# Reshaping a minibinder against an Hpt domain

The target was an Hpt domain-containing protein from Pseudodesulfovibrio indicus, and the sequence used may represent just one domain of it. The binding site lay mostly on its helices, where nonpolar and aromatic side chains sat among charged and polar ones.

Target sequence: MPRIPVTVDPELEPIMARYLDLRRQELIALKAALDKEDYDSVIEFGHTLKGNGSSYGFPRLSELGRELEGAGAARDRDAAIELAGEVGYFLDNVDITFG

Starting minibinder, 73 residues: SEKKERYKELRIFIEGLADEAMPLWIYLRRIADDSGDEEIAEIARELMKEVRDLIEELLDLQLKVLKKEIEED

Two binder helices formed the interface. Helix 1 ran from target E44, past T48, N52 and Y56, to D9, E11 and L12. Helix 2 covered the target's loop residues P14 and I15 and its helical stretch from R18 to E26.

All structures here were computed, and every outcome is a prediction drawn from a modelled interface, with nothing measured. Each variant was compared with the parent sequence, meaning the best design up to that point.

## E56->Q and L59->F

Both swaps lay in helix 2. Binder E56 touched target P14 and formed a salt bridge with R18, while binder L59 rested against target I15, R18 and Y19. Predicted affinity decreased.

Q56 touched target I15 and R18 without the charge pairing. F59 left target I15 and reached L22 and Y56, and binder E15 lost its hydrogen bond to target T48. The larger ring may have shifted the binder, though the two effects could not be separated.

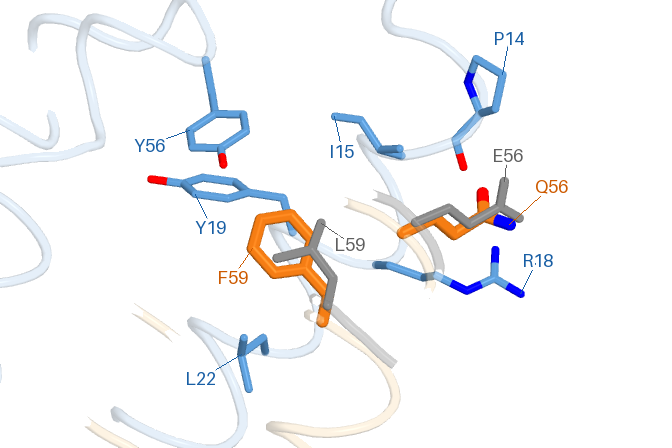
L59->F and E56->Q near target P14, I15, R18, Y19, L22 and Y56, with old side chains gray, new ones orange and target residues blue. Each close-up shows one of several predicted models, with close polar atoms joined by dashes; the discussion ignores those that don't recur across predictions.

## R29->L and L63->F

Binder R29, in helix 1, paired with target D9, and binder L63, in helix 2, lay against target L22 and Q25. Predicted affinity decreased sharply, and no reliable bound arrangement emerged. The lost charge pair or the rigid ring could have been responsible, but there were no trustworthy contacts to inspect.

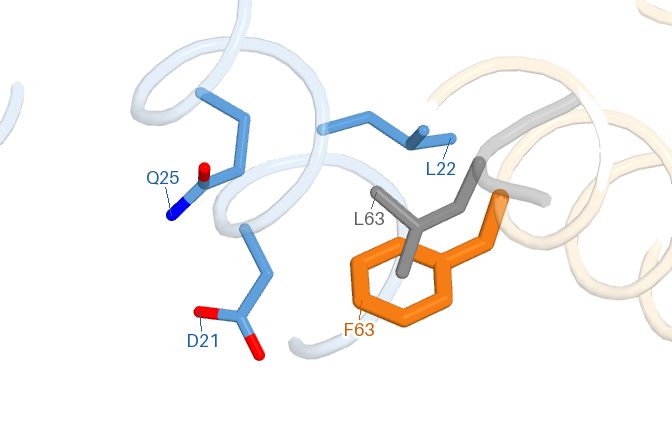
L63->F beside target D21, L22 and Q25.

## L59->R

This swap put a charge in place of the binder leucine that sat against target I15, R18 and Y19. A large decrease in predicted affinity followed.

R59 still touched target R18 and hydrogen-bonded to Y56, but it gave up I15 and Y19 and came close to the positive R23. Binder K8 and E15 also lost polar links. The position probably needed nonpolar packing, and arginine replaced some of that with repulsion.

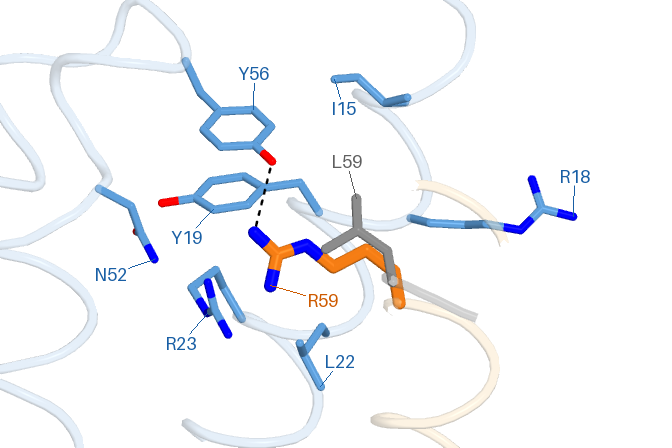
L59->R among target I15, R18, Y19, R23 and Y56.

## W25->N

Binder W25, in helix 1, spread its ring over target D9, E11 and L12. With asparagine there, predicted affinity was essentially unchanged, and the swap was not kept.

N25 made no lasting contact, but binder M48 now met target E11, and binder R52 moved from target I15 to P14. The tryptophan appeared dispensable, perhaps because nearby residues compensated.

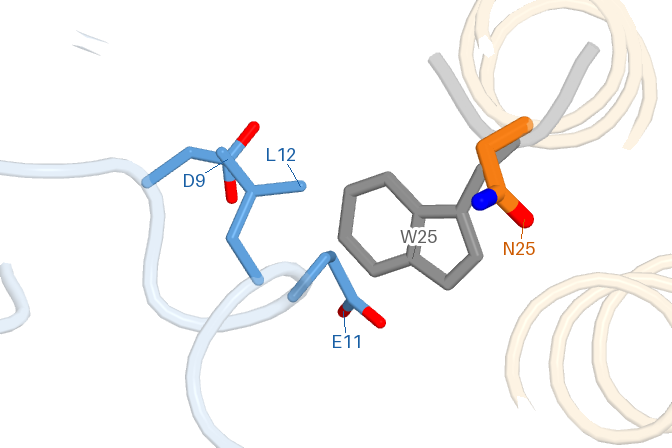
W25->N beside target D9, E11 and L12.

## L59->A and L66->M

Along helix 2, binder L59 contacted target I15, R18 and Y19, and binder L66 contacted target Q25 and E26. Replacing both decreased predicted affinity greatly, and the binder could not be placed with confidence. Alanine may have left a hollow in the interface, although the methionine could also have contributed.

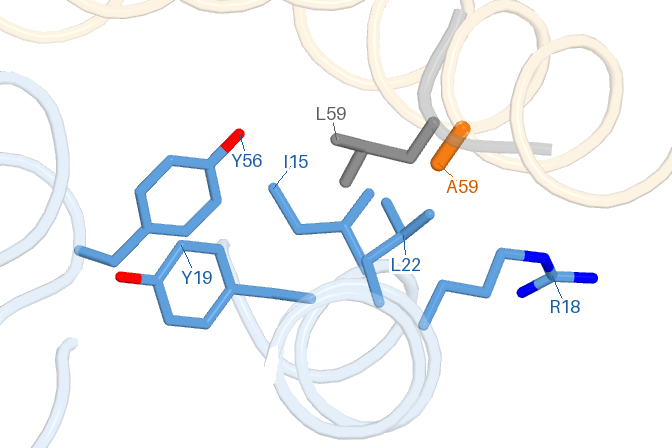
L59->A among target I15, R18, Y19, L22 and Y56.

## E56->K and L63->N

These swaps reversed the charge of binder E56, the partner of target R18, and put a polar group in place of binder L63, beside target L22 and Q25. The result was a decrease in predicted affinity.

K56 lay against target P14 and I15, and N63 against target R18 and L22. Helix 1 also lost contacts with target E44 and T48. A short amide plausibly covered the surface less well than leucine, but neither swap was isolated.

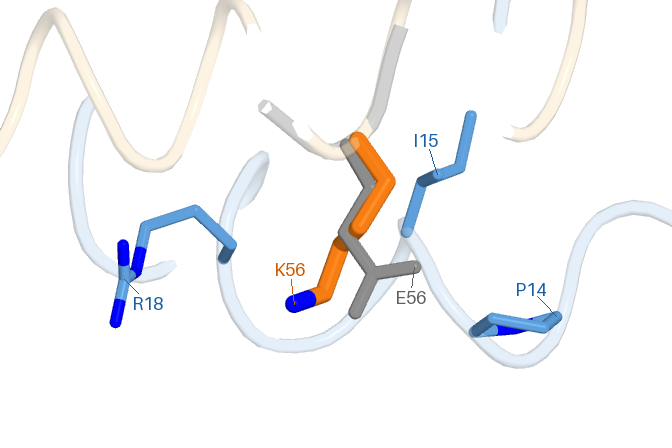
E56->K near target P14, I15 and R18.

## R52->W and L63->F

Aromatic rings replaced two helix 2 residues: R52, which touched target I15, and L63, which touched target L22 and Q25. Predicted affinity decreased steeply, with no dependable model of the complex. L63->F had now appeared in two such variants, which made it a suspect without proving it the cause.

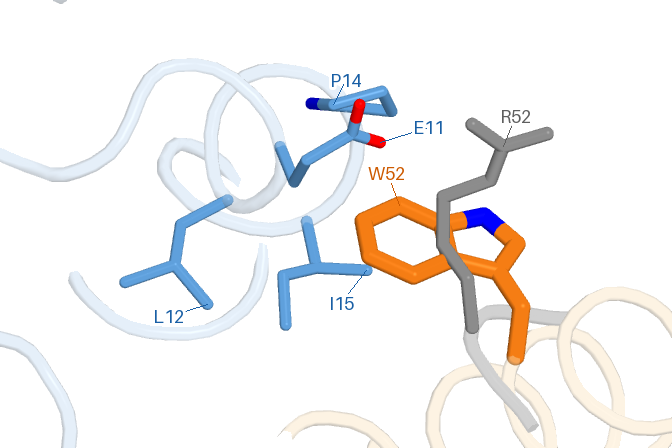
R52->W near target E11, L12, P14 and I15.

## R11->V and E56->D

Binder R11, in helix 1, formed salt bridges with target E26 and E44, and binder E56 paired with target R18. This variant showed a large decrease in predicted affinity, and its placement was uncertain. Valine removed a positive charge facing an acidic patch, a plausible cost, though shortening the acid at binder position 56 may also have mattered.

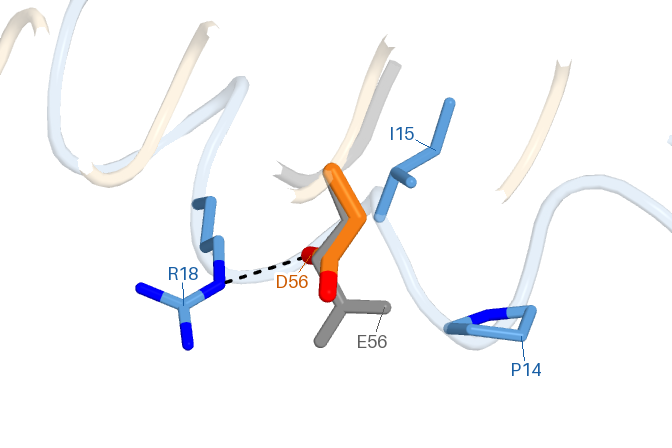
E56->D near target P14, I15 and R18.

## K8->Y and R52->W

Binder K8, early in helix 1, made a salt bridge with target E44, while binder R52 leaned on target I15. Predicted affinity again decreased greatly, and no convincing complex formed in the model.

Tyrosine could not supply lysine's charge, and tryptophan may have crowded the target loop. R52->W was never tested alone, so its share remained unclear. The starting design was still the parent sequence.

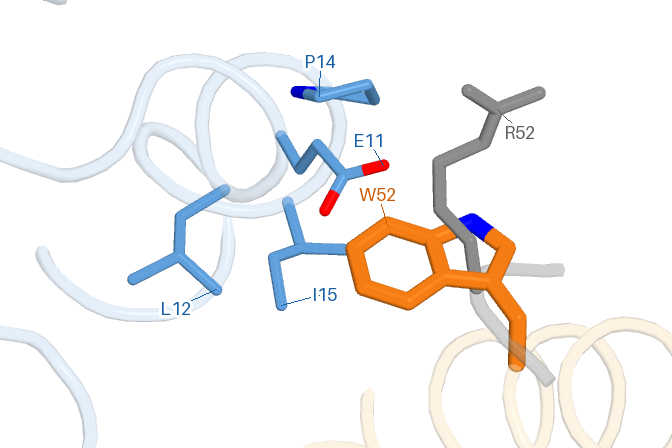
R52->W beside target E11, L12, P14 and I15.

## L63->M

Here only binder L63, the neighbor of target L22 and Q25, was changed. Predicted affinity increased, and this variant became the parent sequence.

M63 kept those contacts and extended to target D21, although binder R11 lost its salt bridge to target E44. Methionine is unbranched and flexible, so it probably followed the surface of the target helix in a way that a rigid phenylalanine or a short asparagine could not.

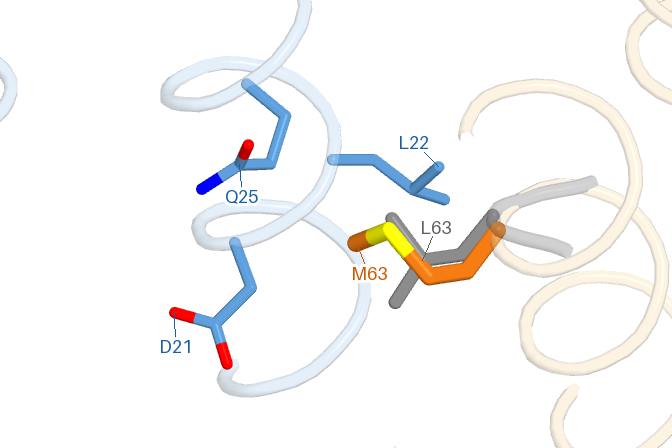
L63->M against target D21, L22 and Q25.

## K8->R and V65->F

Binder K8 paired with target E44, whereas binder V65, in helix 2, had no persistent contact with the target. Together the swaps increased predicted affinity, and both joined M63 in the parent sequence.

R8 retained the salt bridge and binder R11 regained its own to target E44, while binder Q62 lost a hydrogen bond to target R23. F65 stayed out of steady contact. Better charge pairing was one plausible reason, but an indirect effect of F65 could not be excluded.

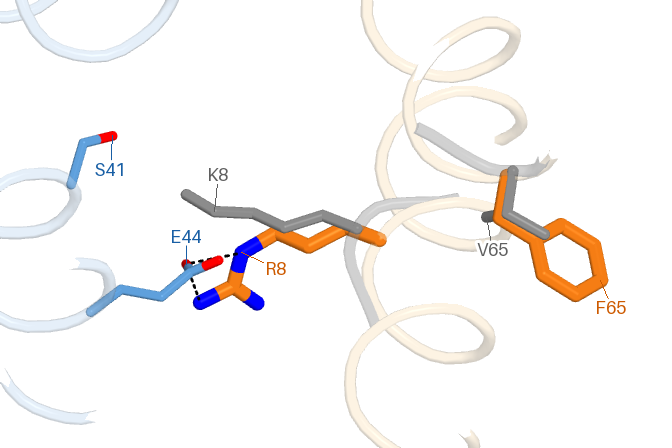
K8->R and V65->F, shown with target S41 and E44.

## E15->P

Binder E15, within helix 1, hydrogen-bonded to target T48 while sitting near the like-charged target E26. Proline decreased predicted affinity by a wide margin.

P15 still touched target T48 but without the hydrogen bond, and new bonds from binder R8 to target S41 and binder Q62 to target E26 did not compensate. Proline lacks the backbone NH that a helix relies on, so it probably disturbed helix 1 as well.

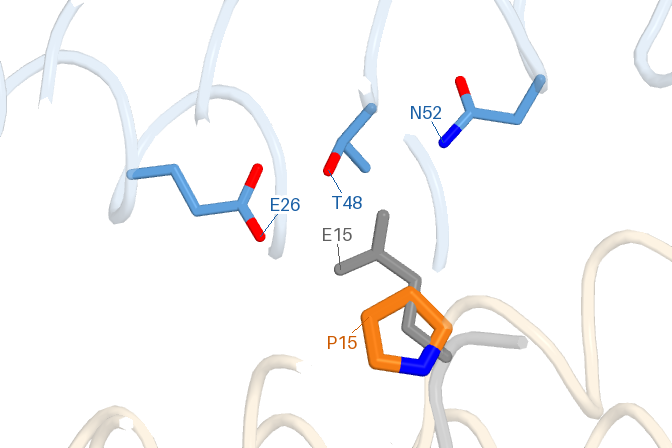
E15->P near target E26, T48 and N52.

## A18->V

Binder A18, in helix 1, only grazed target Y56. When it was enlarged to valine, predicted affinity decreased.

V18 made no better contact. Binder E15 traded its hydrogen bond to target T48 for a salt bridge with target R23, and binder D19 and M22 lost packing against target N52 and S55, respectively. The branched side chain, less suited to a helix than alanine, may have nudged its neighbors out of place.

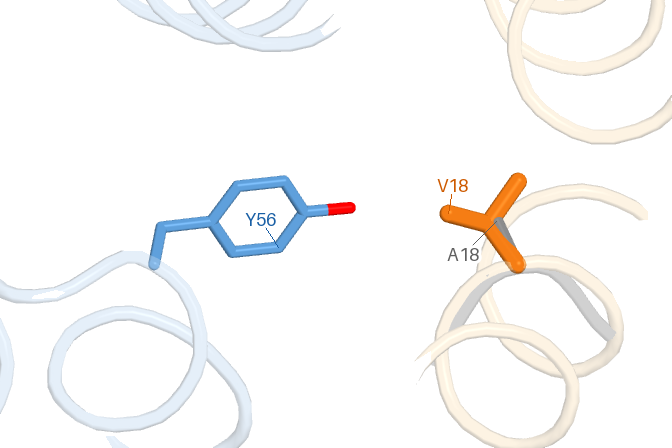
A18->V beside target Y56.

## R52->V

In the current parent sequence, binder R52 touched target I15 and also formed a salt bridge with target E11. Predicted affinity held about level with valine, and the arginine was retained.

V52 touched only target P14. The salt bridge apparently added little, as can happen when exposed charges are nearly as well satisfied by water.

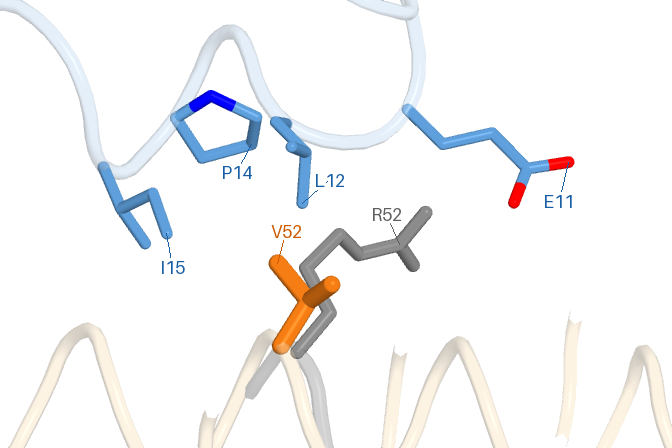
R52->V near target E11, L12, P14 and I15.

## I26->Y and E56->K

Binder I26, in helix 1, lightly brushed target S55, and binder E56 lay against target P14 and paired with R18. The two swaps left predicted affinity much the same, so neither was carried forward.

Y26 hydrogen-bonded to the backbone of target S55, while K56 touched target R18 despite their like charges. Either a gain offset a loss, or neither interaction mattered much.

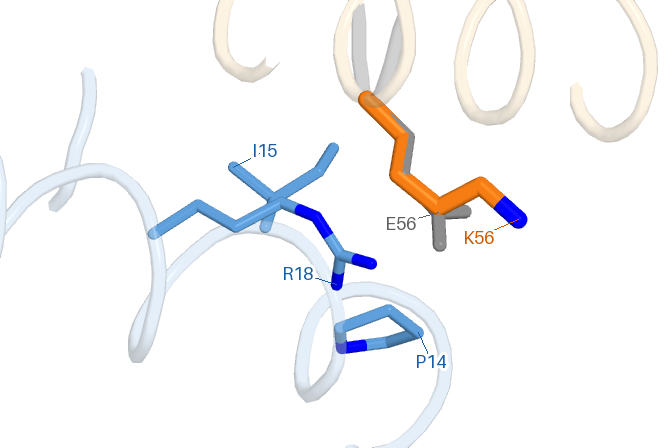
E56->K beside target P14, I15 and R18.

## W25->F and E56->A

Smaller side chains replaced binder W25, which covered target D9, E11 and L12, and binder E56, which met target P14 and R18. Predicted affinity increased greatly, and both swaps entered the parent sequence.

F25 stayed on target E11 and L12, and A56 still touched target R18. Binder R29 now packed against target D9 and E11, and binder M48 reached target E11, though binder D19 lost packing against target N52. The smaller ring may have let its neighbors settle closer, and alanine may have steadied helix 2. Neither swap could be credited alone, but the salt bridge from binder position 56 was evidently not required.

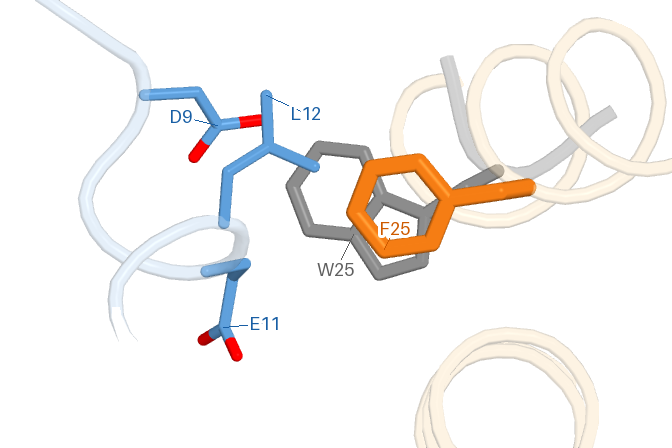
W25->F against target D9, E11 and L12.

## I70->M

Binder I70, near the end of helix 2, made only glancing contact with target Q25 and A29. There was no appreciable change in predicted affinity, and the parent sequence stood. M70 did lie more fully against both residues, which suggested that extra contact at this edge was worth little.

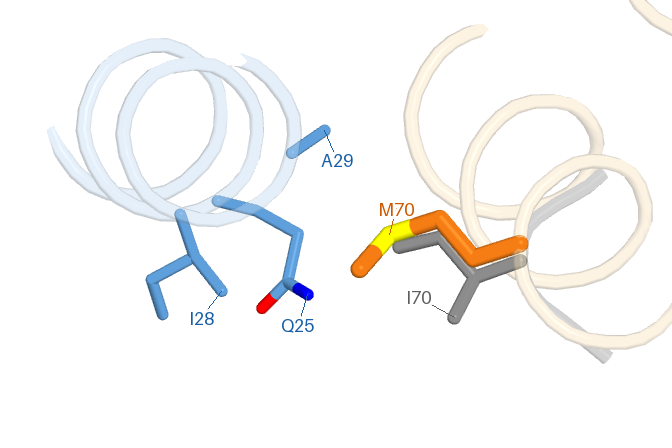
I70->M near target Q25, I28 and A29.

## The design with K8->R, W25->F, E56->A, L63->M and V65->F

The best design overall came from the W25->F and E56->A variant and carried these five swaps. Its predicted affinity was far above that of the starting design, and its interface was modelled with confidence.

Final sequence: SEKKERYRELRIFIEGLADEAMPLFIYLRRIADDSGDEEIAEIARELMKEVRDLIAELLDLQMKFLKKEIEED

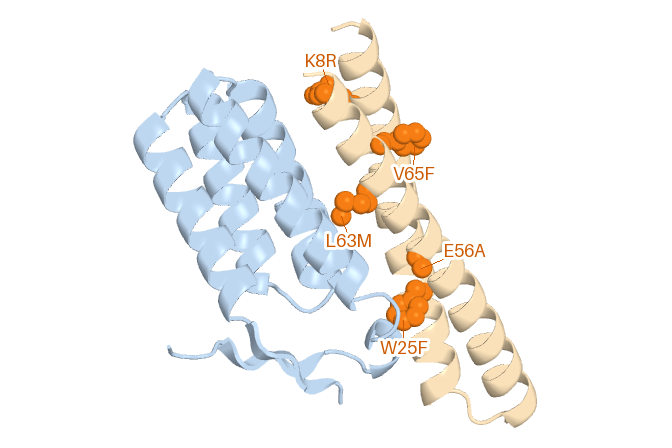
The whole final complex, with the target pale blue, the binder pale orange and the side chains that differ from the start as orange spheres.

## What the predictions favored

On binder helix 1, the predictions favored positive side chains at positions 8 and 11 facing target E44, with binder E15 and D19 hydrogen-bonding to target T48 and N52. Further along, a small residue suited binder position 18, nonpolar M22 and F25 covered target L12 and its surroundings, and binder R29 paired with target D9.

On helix 2, they favored leucine at position 59 against target R18 and Y19, and flexible methionine at position 63 across target D21, L22 and Q25. Binder I55, Q62 and L66 completed this face and binder D60 paired with target R18, though none of these was tested alone. Binder positions 52, 56 and 70 allowed more latitude.

The clearest things to avoid in the binder were arginine at position 59, proline at 15 and, less severely, valine at 18. Paired swaps also cautioned against resizing L59, placing bulky rings at 52 or 63, and removing the positive charges at 8, 11 or 29. Overall, the predictions favored well-fitted nonpolar side chains on intact helices, flanked by positive charges facing the target's acidic patches.